The target, a plasmid stabilization protein from an unclassified Mesorhizobium: MKTIILSVSAARDLDNLPADIREQVSEGLIAYAVTGSGDVKRLSGRDGYRLRIGRYRVIFDEDRATILAIYIGKRETTTYSRP

The starting nanobody: EVQLLESGGGEVQPGGSLRLSCAASGFTLSSYIMSWYRQAPGKQREWVSVIFKSGTILYAESVKGRFTISRDNAKNTLYLQMSSLRAEDTAVYYCVRIDPGDYVIRILNDPYWGQGTLVTVKP

Structure prediction before any mutation:
Amino acid sequence: MKTIILSVSAARDLDNLPADIREQVSEGLIAYAVTGSGDVKRLSGRDGYRLRIGRYRVIFDEDRATILAIYIGKRETTTYSRP
Amino acid sequence: EVQLLESGGGEVQPGGSLRLSCAASGFTLSSYIMSWYRQAPGKQREWVSVIFKSGTILYAESVKGRFTISRDNAKNTLYLQMSSLRAEDTAVYYCVRIDPGDYVIRILNDPYWGQGTLVTVKP
């Protein structure tokens, strides 16, 4: 199981969430560390990855032993005009 | 003092069944994320199953339909019921408590490992 390390800003992001949302995001990160599976995509134009957990995303880097959570934020909703 | 004491390992024939137990003391088992891992000789530790505080359960694909994780809150004990055992299930099985840490320590998943119990499925 990889160790999840929170950056200073990710730890503040997590602590600022409502308690139920904080638990949901924490469990989603732990599920990824435990199972190796999740809604993960590589970031475009920079190093790192995005893990989606419900309405939230975690921006992170990882190696063989560690997941470094960099940012935790609400997913931006994209609204499209229909053609 | 936190302790995890695994038991129930042993030798079994292919197709057989075993139930592993993990008796927890020093904490309330249902207040933590609990997991089973295993390590076959010469291999890295491999995730087997996890039960979250919410009661959500996940299994590794290799054990789905054959293994069942459960907990008995009255006995503060985690179980792994194993059935249809195969040679590739031979491993030391570990009970793991996963503590979701806090902001100050900046480690979200602090594992506490049991000492393990050996399961041998005879060839």

The site comprised the target's N-terminus, its strand from Thr3 to Leu6, and nearby helical surfaces, chiefly Glu23 to Thr35. The binder's CDR3 ran along the strand, hydrogen bonding to its backbone through Arg106, Leu108 and Asn109, while CDR1, CDR2 and framework Trp47 faced the helix. Numbering is sequential along each chain and follows no antibody scheme. All structures and outcomes here were computed, and none rests on a measured affinity.

Step 1 put valine in place of Ile98 and proline in place of Asn109, both in CDR3, and came out far behind the starting baseline in the prediction. Ile98 had rested on target Met1 and Ile30, and Asn109 had hydrogen bonded to the backbone of target Lys2 and Ile4. Proline cannot donate such bonds, but no reliable pose emerged to show which change mattered.

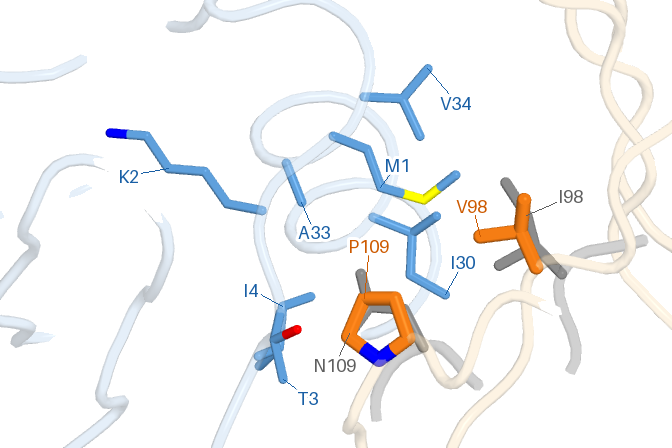
Proline in place of Asn109 and valine in place of Ile98 near target Met1 to Ile4 and Ile30, with old side chains gray, new ones orange and target residues blue. The close-ups each come from a single predicted structure, whose polar contacts are dashed; the discussion ignores those that don't recur across predictions.

Step 2, with isoleucine in place of Arg106 and asparagine in place of Leu108, greatly underperformed in silico. Arg106 had lain against target Leu6, Val8 and Ala11, and Leu108 against target Ile4, Ser26 and Leu29. The variant's placement was uncertain, though a polar amide would plausibly suit leucine's mostly hydrophobic niche poorly.

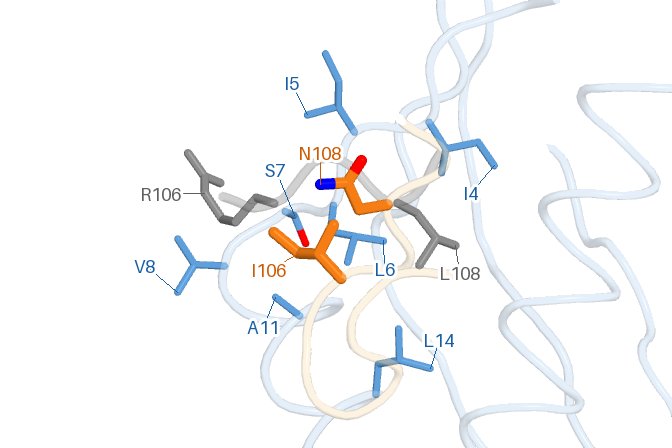
Asparagine in place of Leu108 and isoleucine in place of Arg106, laid onto the earlier pose beside target Ile4 to Val8 and Ala11.

In step 3, phenylalanine in place of both Ile33 and Leu108 had a strongly negative predicted effect. Ile33, in CDR1, had touched target Ile30. The two rings may have crowded the interface, but there was no dependable model of the complex to confirm it.

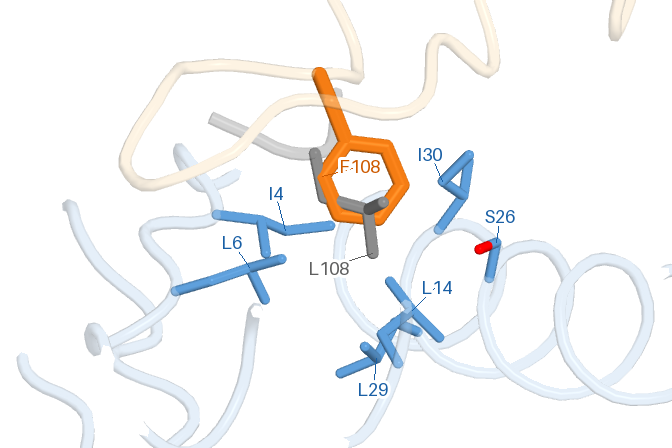
Phenylalanine in place of Leu108 among target Ile4, Leu6, Ser26 and Leu29.

Step 4 combined valine in place of Ile33 with threonine in place of Ile57 and fell far behind in the prediction. Ile57, in CDR2, had made no steady target contact. A shorter residue 33 might have reached target Ile30 less well, although the pose was too uncertain to tell.

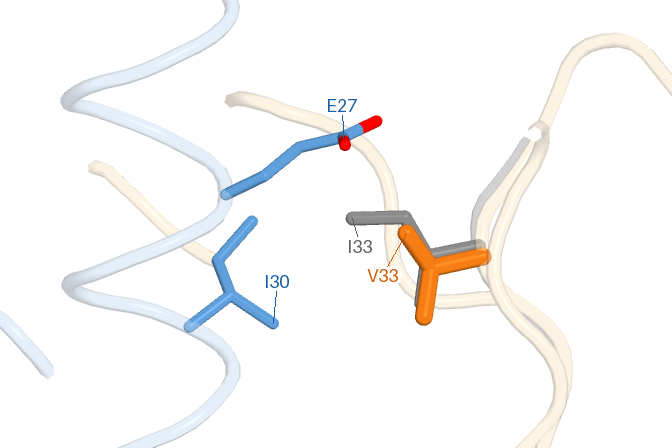
Valine in place of Ile33 near target Glu27 and Ile30.

Glycine in place of Tyr103 and isoleucine in place of Arg106, the CDR3 changes of step 5, underperformed in silico. Glycine gave up the tyrosine's contact with target Asp15. Isoleucine kept the main-chain hydrogen bond to target Leu6 but lost arginine's additional bond to that backbone, along with its packing on target Leu6, Val8 and Ala11. Either change could have contributed.

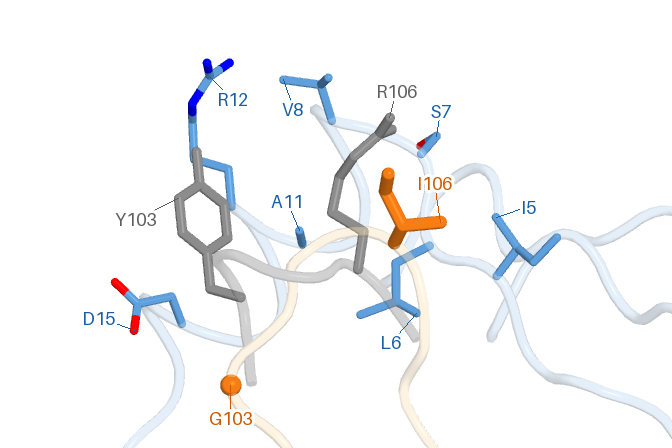
Isoleucine in place of Arg106 and glycine in place of Tyr103 near target Leu6, Val8, Ala11 and Asp15.

Step 6 paired arginine in place of Thr56 with isoleucine in place of Arg106, and the predicted effect was negative. Thr56, in CDR2, had no stable contact to lose, so suspicion fell on the removal of Arg106 from the target strand. The variant could not be placed with confidence.

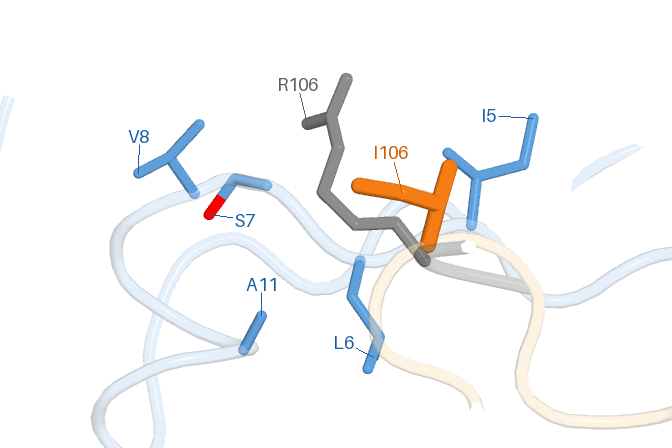
Isoleucine in place of Arg106 beside target Ile5 to Val8 and Ala11.

With leucine in place of Ile33 and methionine in place of Val50, step 7 came out behind in the prediction. Met50, in CDR2, still met target Val34, but Leu33 only grazed target Ile30 and Val34, and the binder shifted. Its Ser54 and Thr56 gained hydrogen bonds to target Glu27, and Phe52 reached target Ile30. These gains apparently did not repay the loss of Lys53's salt bridge to target Glu23, Trp47's contact with target Val34 and Tyr103's with target Asp15.

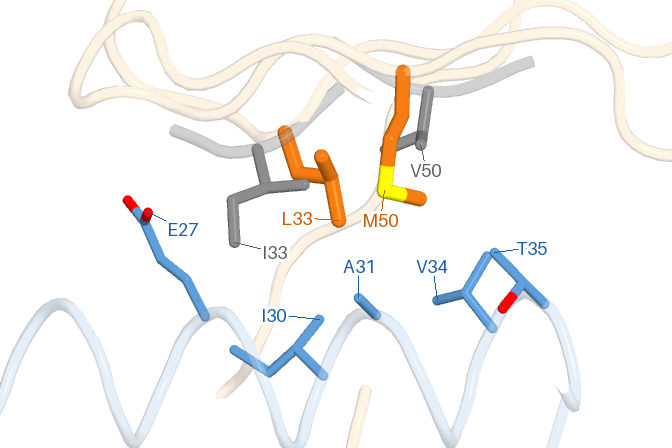
Methionine in place of Val50 and leucine in place of Ile33 near target Glu27, Ile30 and Val34.

Step 8 tried leucine in place of Ile33 with tryptophan in place of Val50 and underperformed by a wide margin in silico. No trustworthy pose resulted. The original compact, branched side chains had fitted against target Ile30 and Val34, where an indole was perhaps too bulky.

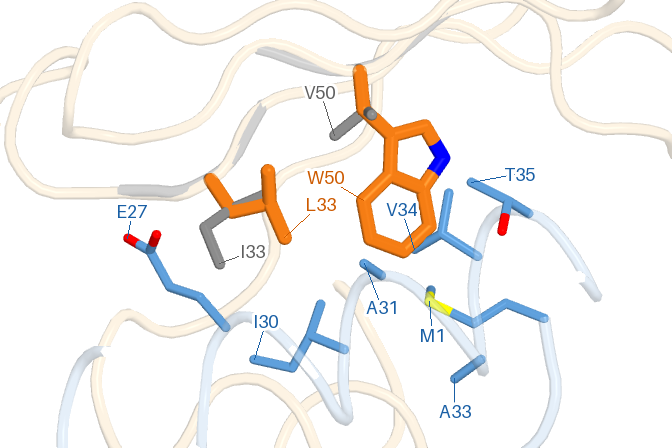
Tryptophan in place of Val50 and leucine in place of Ile33, laid onto the earlier pose near target Ile30, Val34 and Thr35.

Step 9 put glutamate in place of Leu58 and serine in place of Val104, and came out ahead in the prediction. In CDR2, Glu58 settled against target Thr35, which leucine had only brushed. CDR3 residue 104 made no steady target contact in either form. Polar side chains may have suited these peripheral positions, but neither change was tested alone. Both entered the baseline.

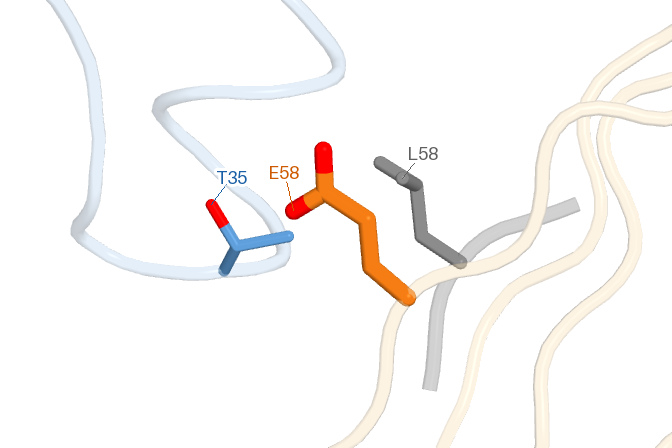
Glutamate in place of Leu58 beside target Thr35.

Step 10, with arginine in place of Thr56 and leucine in place of Ile107, greatly outperformed that baseline in silico. Arg56 lightly touched target Glu27 and Ala31, and Leu107 added target Ile5 to its glancing contacts with Thr3 and Ile4. Elsewhere, Ile98 gained packing on target Val34, and framework Trp113 on target Met1. A positive charge near Glu27 or better seating of CDR3 may have helped, though such light contacts hardly explained the size of the gain. Both changes were carried forward.

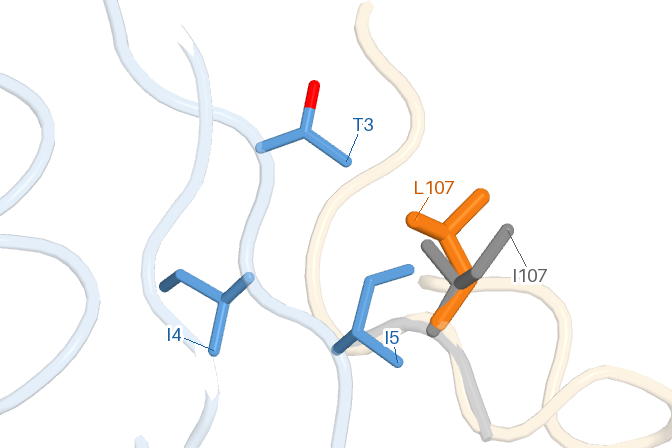
Leucine in place of Ile107 beside target Thr3, Ile4 and Ile5.

For step 11, tyrosine in place of Lys53 and methionine in place of Asn109, the predicted effect was strongly negative against the new baseline. Tyr53, in CDR2, lay against target Glu23 and Glu27 but could not form lysine's salt bridge. Met109 contacted target Met1, Ile4, Ile30 and Ala33 without asparagine's hydrogen bonds to the backbone. Added packing seemed a poor substitute for these polar interactions.

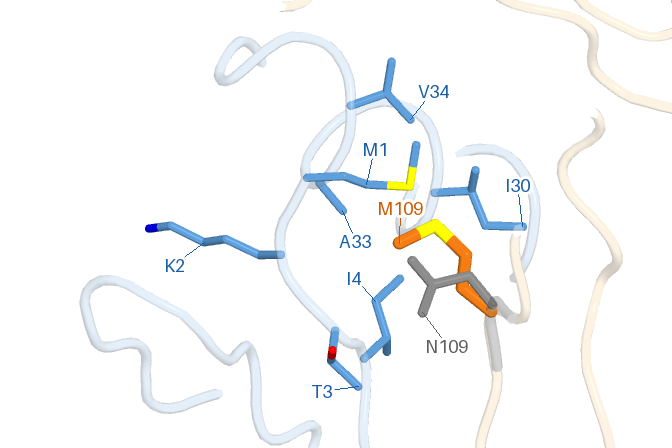
Methionine in place of Asn109 near target Met1 to Ile4, Ile30 and Ala33.

Arginine in place of Lys53 and isoleucine in place of Arg106 left step 12 far behind in the prediction. The salt bridge to target Glu23 survived, making position 106 the likelier cause. Isoleucine there kept the main-chain bond and touched target Ile5, but lost the second bond to target Leu6 and the packing on Leu6 to Val8 and Ala11. The contacts that Ile98 and Trp113 had gained also disappeared.

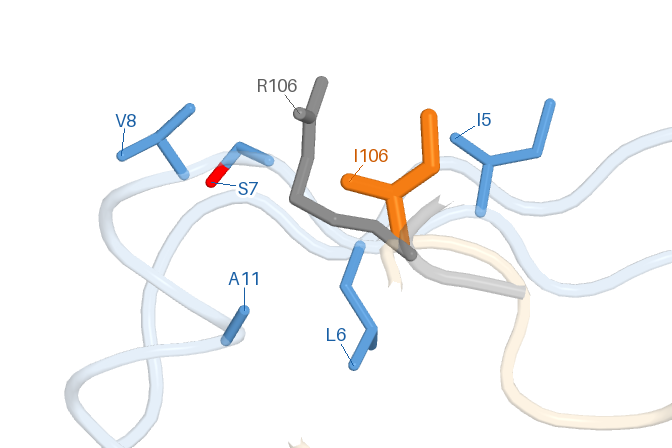
Isoleucine in place of Arg106 near target Ile5, Leu6, Val8 and Ala11.

Step 13 introduced phenylalanine in place of Arg56 and valine in place of Pro111, and underperformed heavily in silico. Phe56 made no lasting target contact, while Val111, in CDR3, still met target Met1. Lys53 gained a salt bridge to target Glu27, but Phe52 lost that residue, Ile98 lost target Val34 and Trp113 lost target Met1. Arginine's charge or proline's rigidity may have helped hold the earlier arrangement.

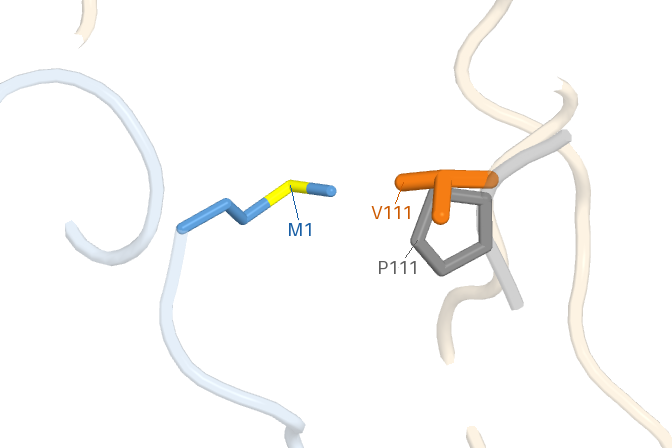
Valine in place of Pro111 beside target Met1.

In step 14, isoleucine in place of Phe52 and valine in place of Asn109 had a large negative predicted effect. Residue 52, in CDR2, kept target Glu27 but no longer reached Ala31. Val109 traded hydrogen bonds for packing on target Met1, Ile4 and Ile30. As with methionine, a nonpolar side chain probably left the target's backbone short of a partner.

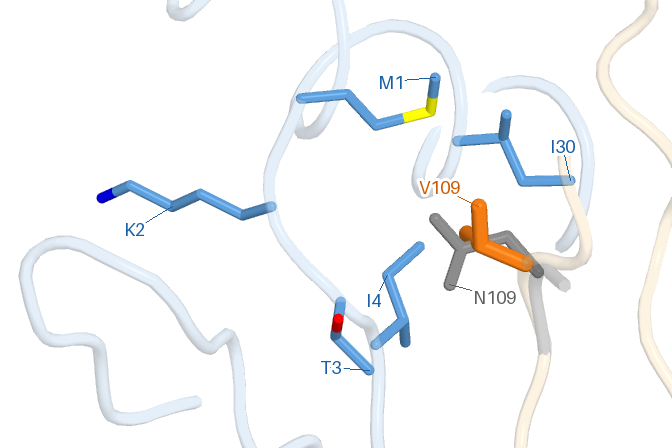
Valine in place of Asn109 near target Met1 to Ile4 and Ile30.

Step 15, with glycine in place of Arg56 and phenylalanine in place of Leu108, came out far behind in the prediction. Phe108 kept leucine's contacts, including the main-chain bond to target Ile4, and also reached target Leu6, Leu14 and Ile30. Gly56 lost its light touch on the helix, and Ile98 lost target Val34. The ring may have been too large or the arginine missed; the contacts did not settle which.

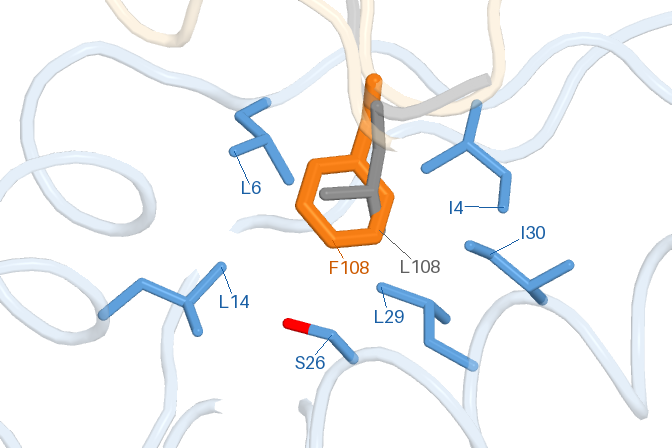
Phenylalanine in place of Leu108 among target Ile4, Leu6, Leu14, Leu29 and Ile30.

Step 16 put lysine in place of Ser54 and arginine in place of Leu107, and greatly underperformed in silico. Lys54, in CDR2, lost serine's faint contact with target Glu27 despite its complementary charge. Arg107 pressed more closely on target Thr3 and Ile5, yet Ile98 parted from target Val34 and Trp113 from target Met1, suggesting that CDR3 sat less well.

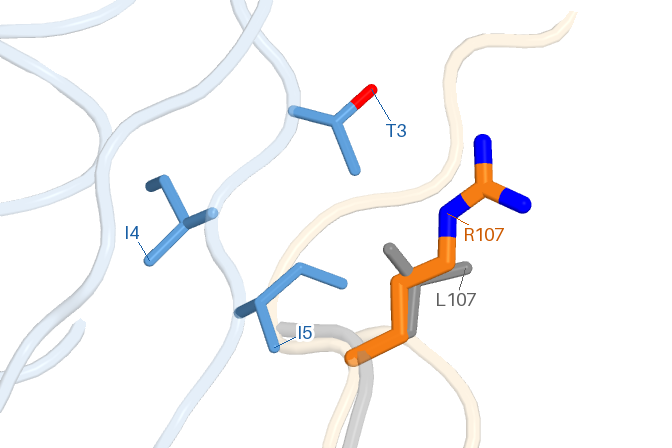
Arginine in place of Leu107 beside target Thr3, Ile4 and Ile5.

The best design overall was the baseline from step 10, carrying Arg56, Glu58, Ser104 and Leu107. It came out far ahead of the start in the prediction, with a confidently modelled interface.

Its sequence: EVQLLESGGGEVQPGGSLRLSCAASGFTLSSYIMSWYRQAPGKQREWVSVIFKSGRIEYAESVKGRFTISRDNAKNTLYLQMSSLRAEDTAVYYCVRIDPGDYSIRLLNDPYWGQGTLVTVKP

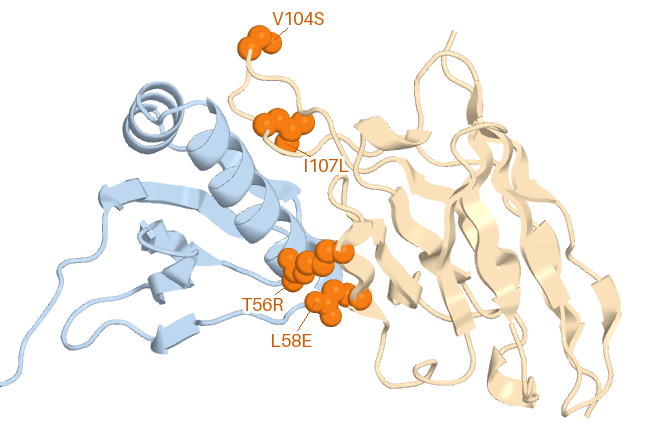
The whole final complex, with the target pale blue, the binder pale orange and the side chains that differ from the start as orange spheres.

The predictions favored a binder whose CDR3 paired with the target's N-terminal strand. That meant a long hydrogen-bonding arginine at 106 for target Leu6, a leucine at 108 against target Ile4 and Leu29, and a small polar asparagine at 109 for the backbone of target Lys2 and Ile4. Binder Tyr37, Ile98, Pro111 and Trp113 surrounded target Met1. Along the helix, the preferred design set hydrophobic Ile33, Phe52 and Trp47 against target Ile30, Ala31 and Val34 respectively, with positive charges at 53 and 56 near target Glu23 and Glu27. It also had polar residues at 58 and 104 and leucine at 107.

Because changes always came in pairs, each single-position preference remained an inference. The predictions disfavored variants with isoleucine at 106, nonpolar residues at 109, an amide or aromatic ring at 108, more bulk at 50, or any tested replacement for Ile33. Extra packing did not rescue designs that gave up hydrogen bonds to the target's backbone.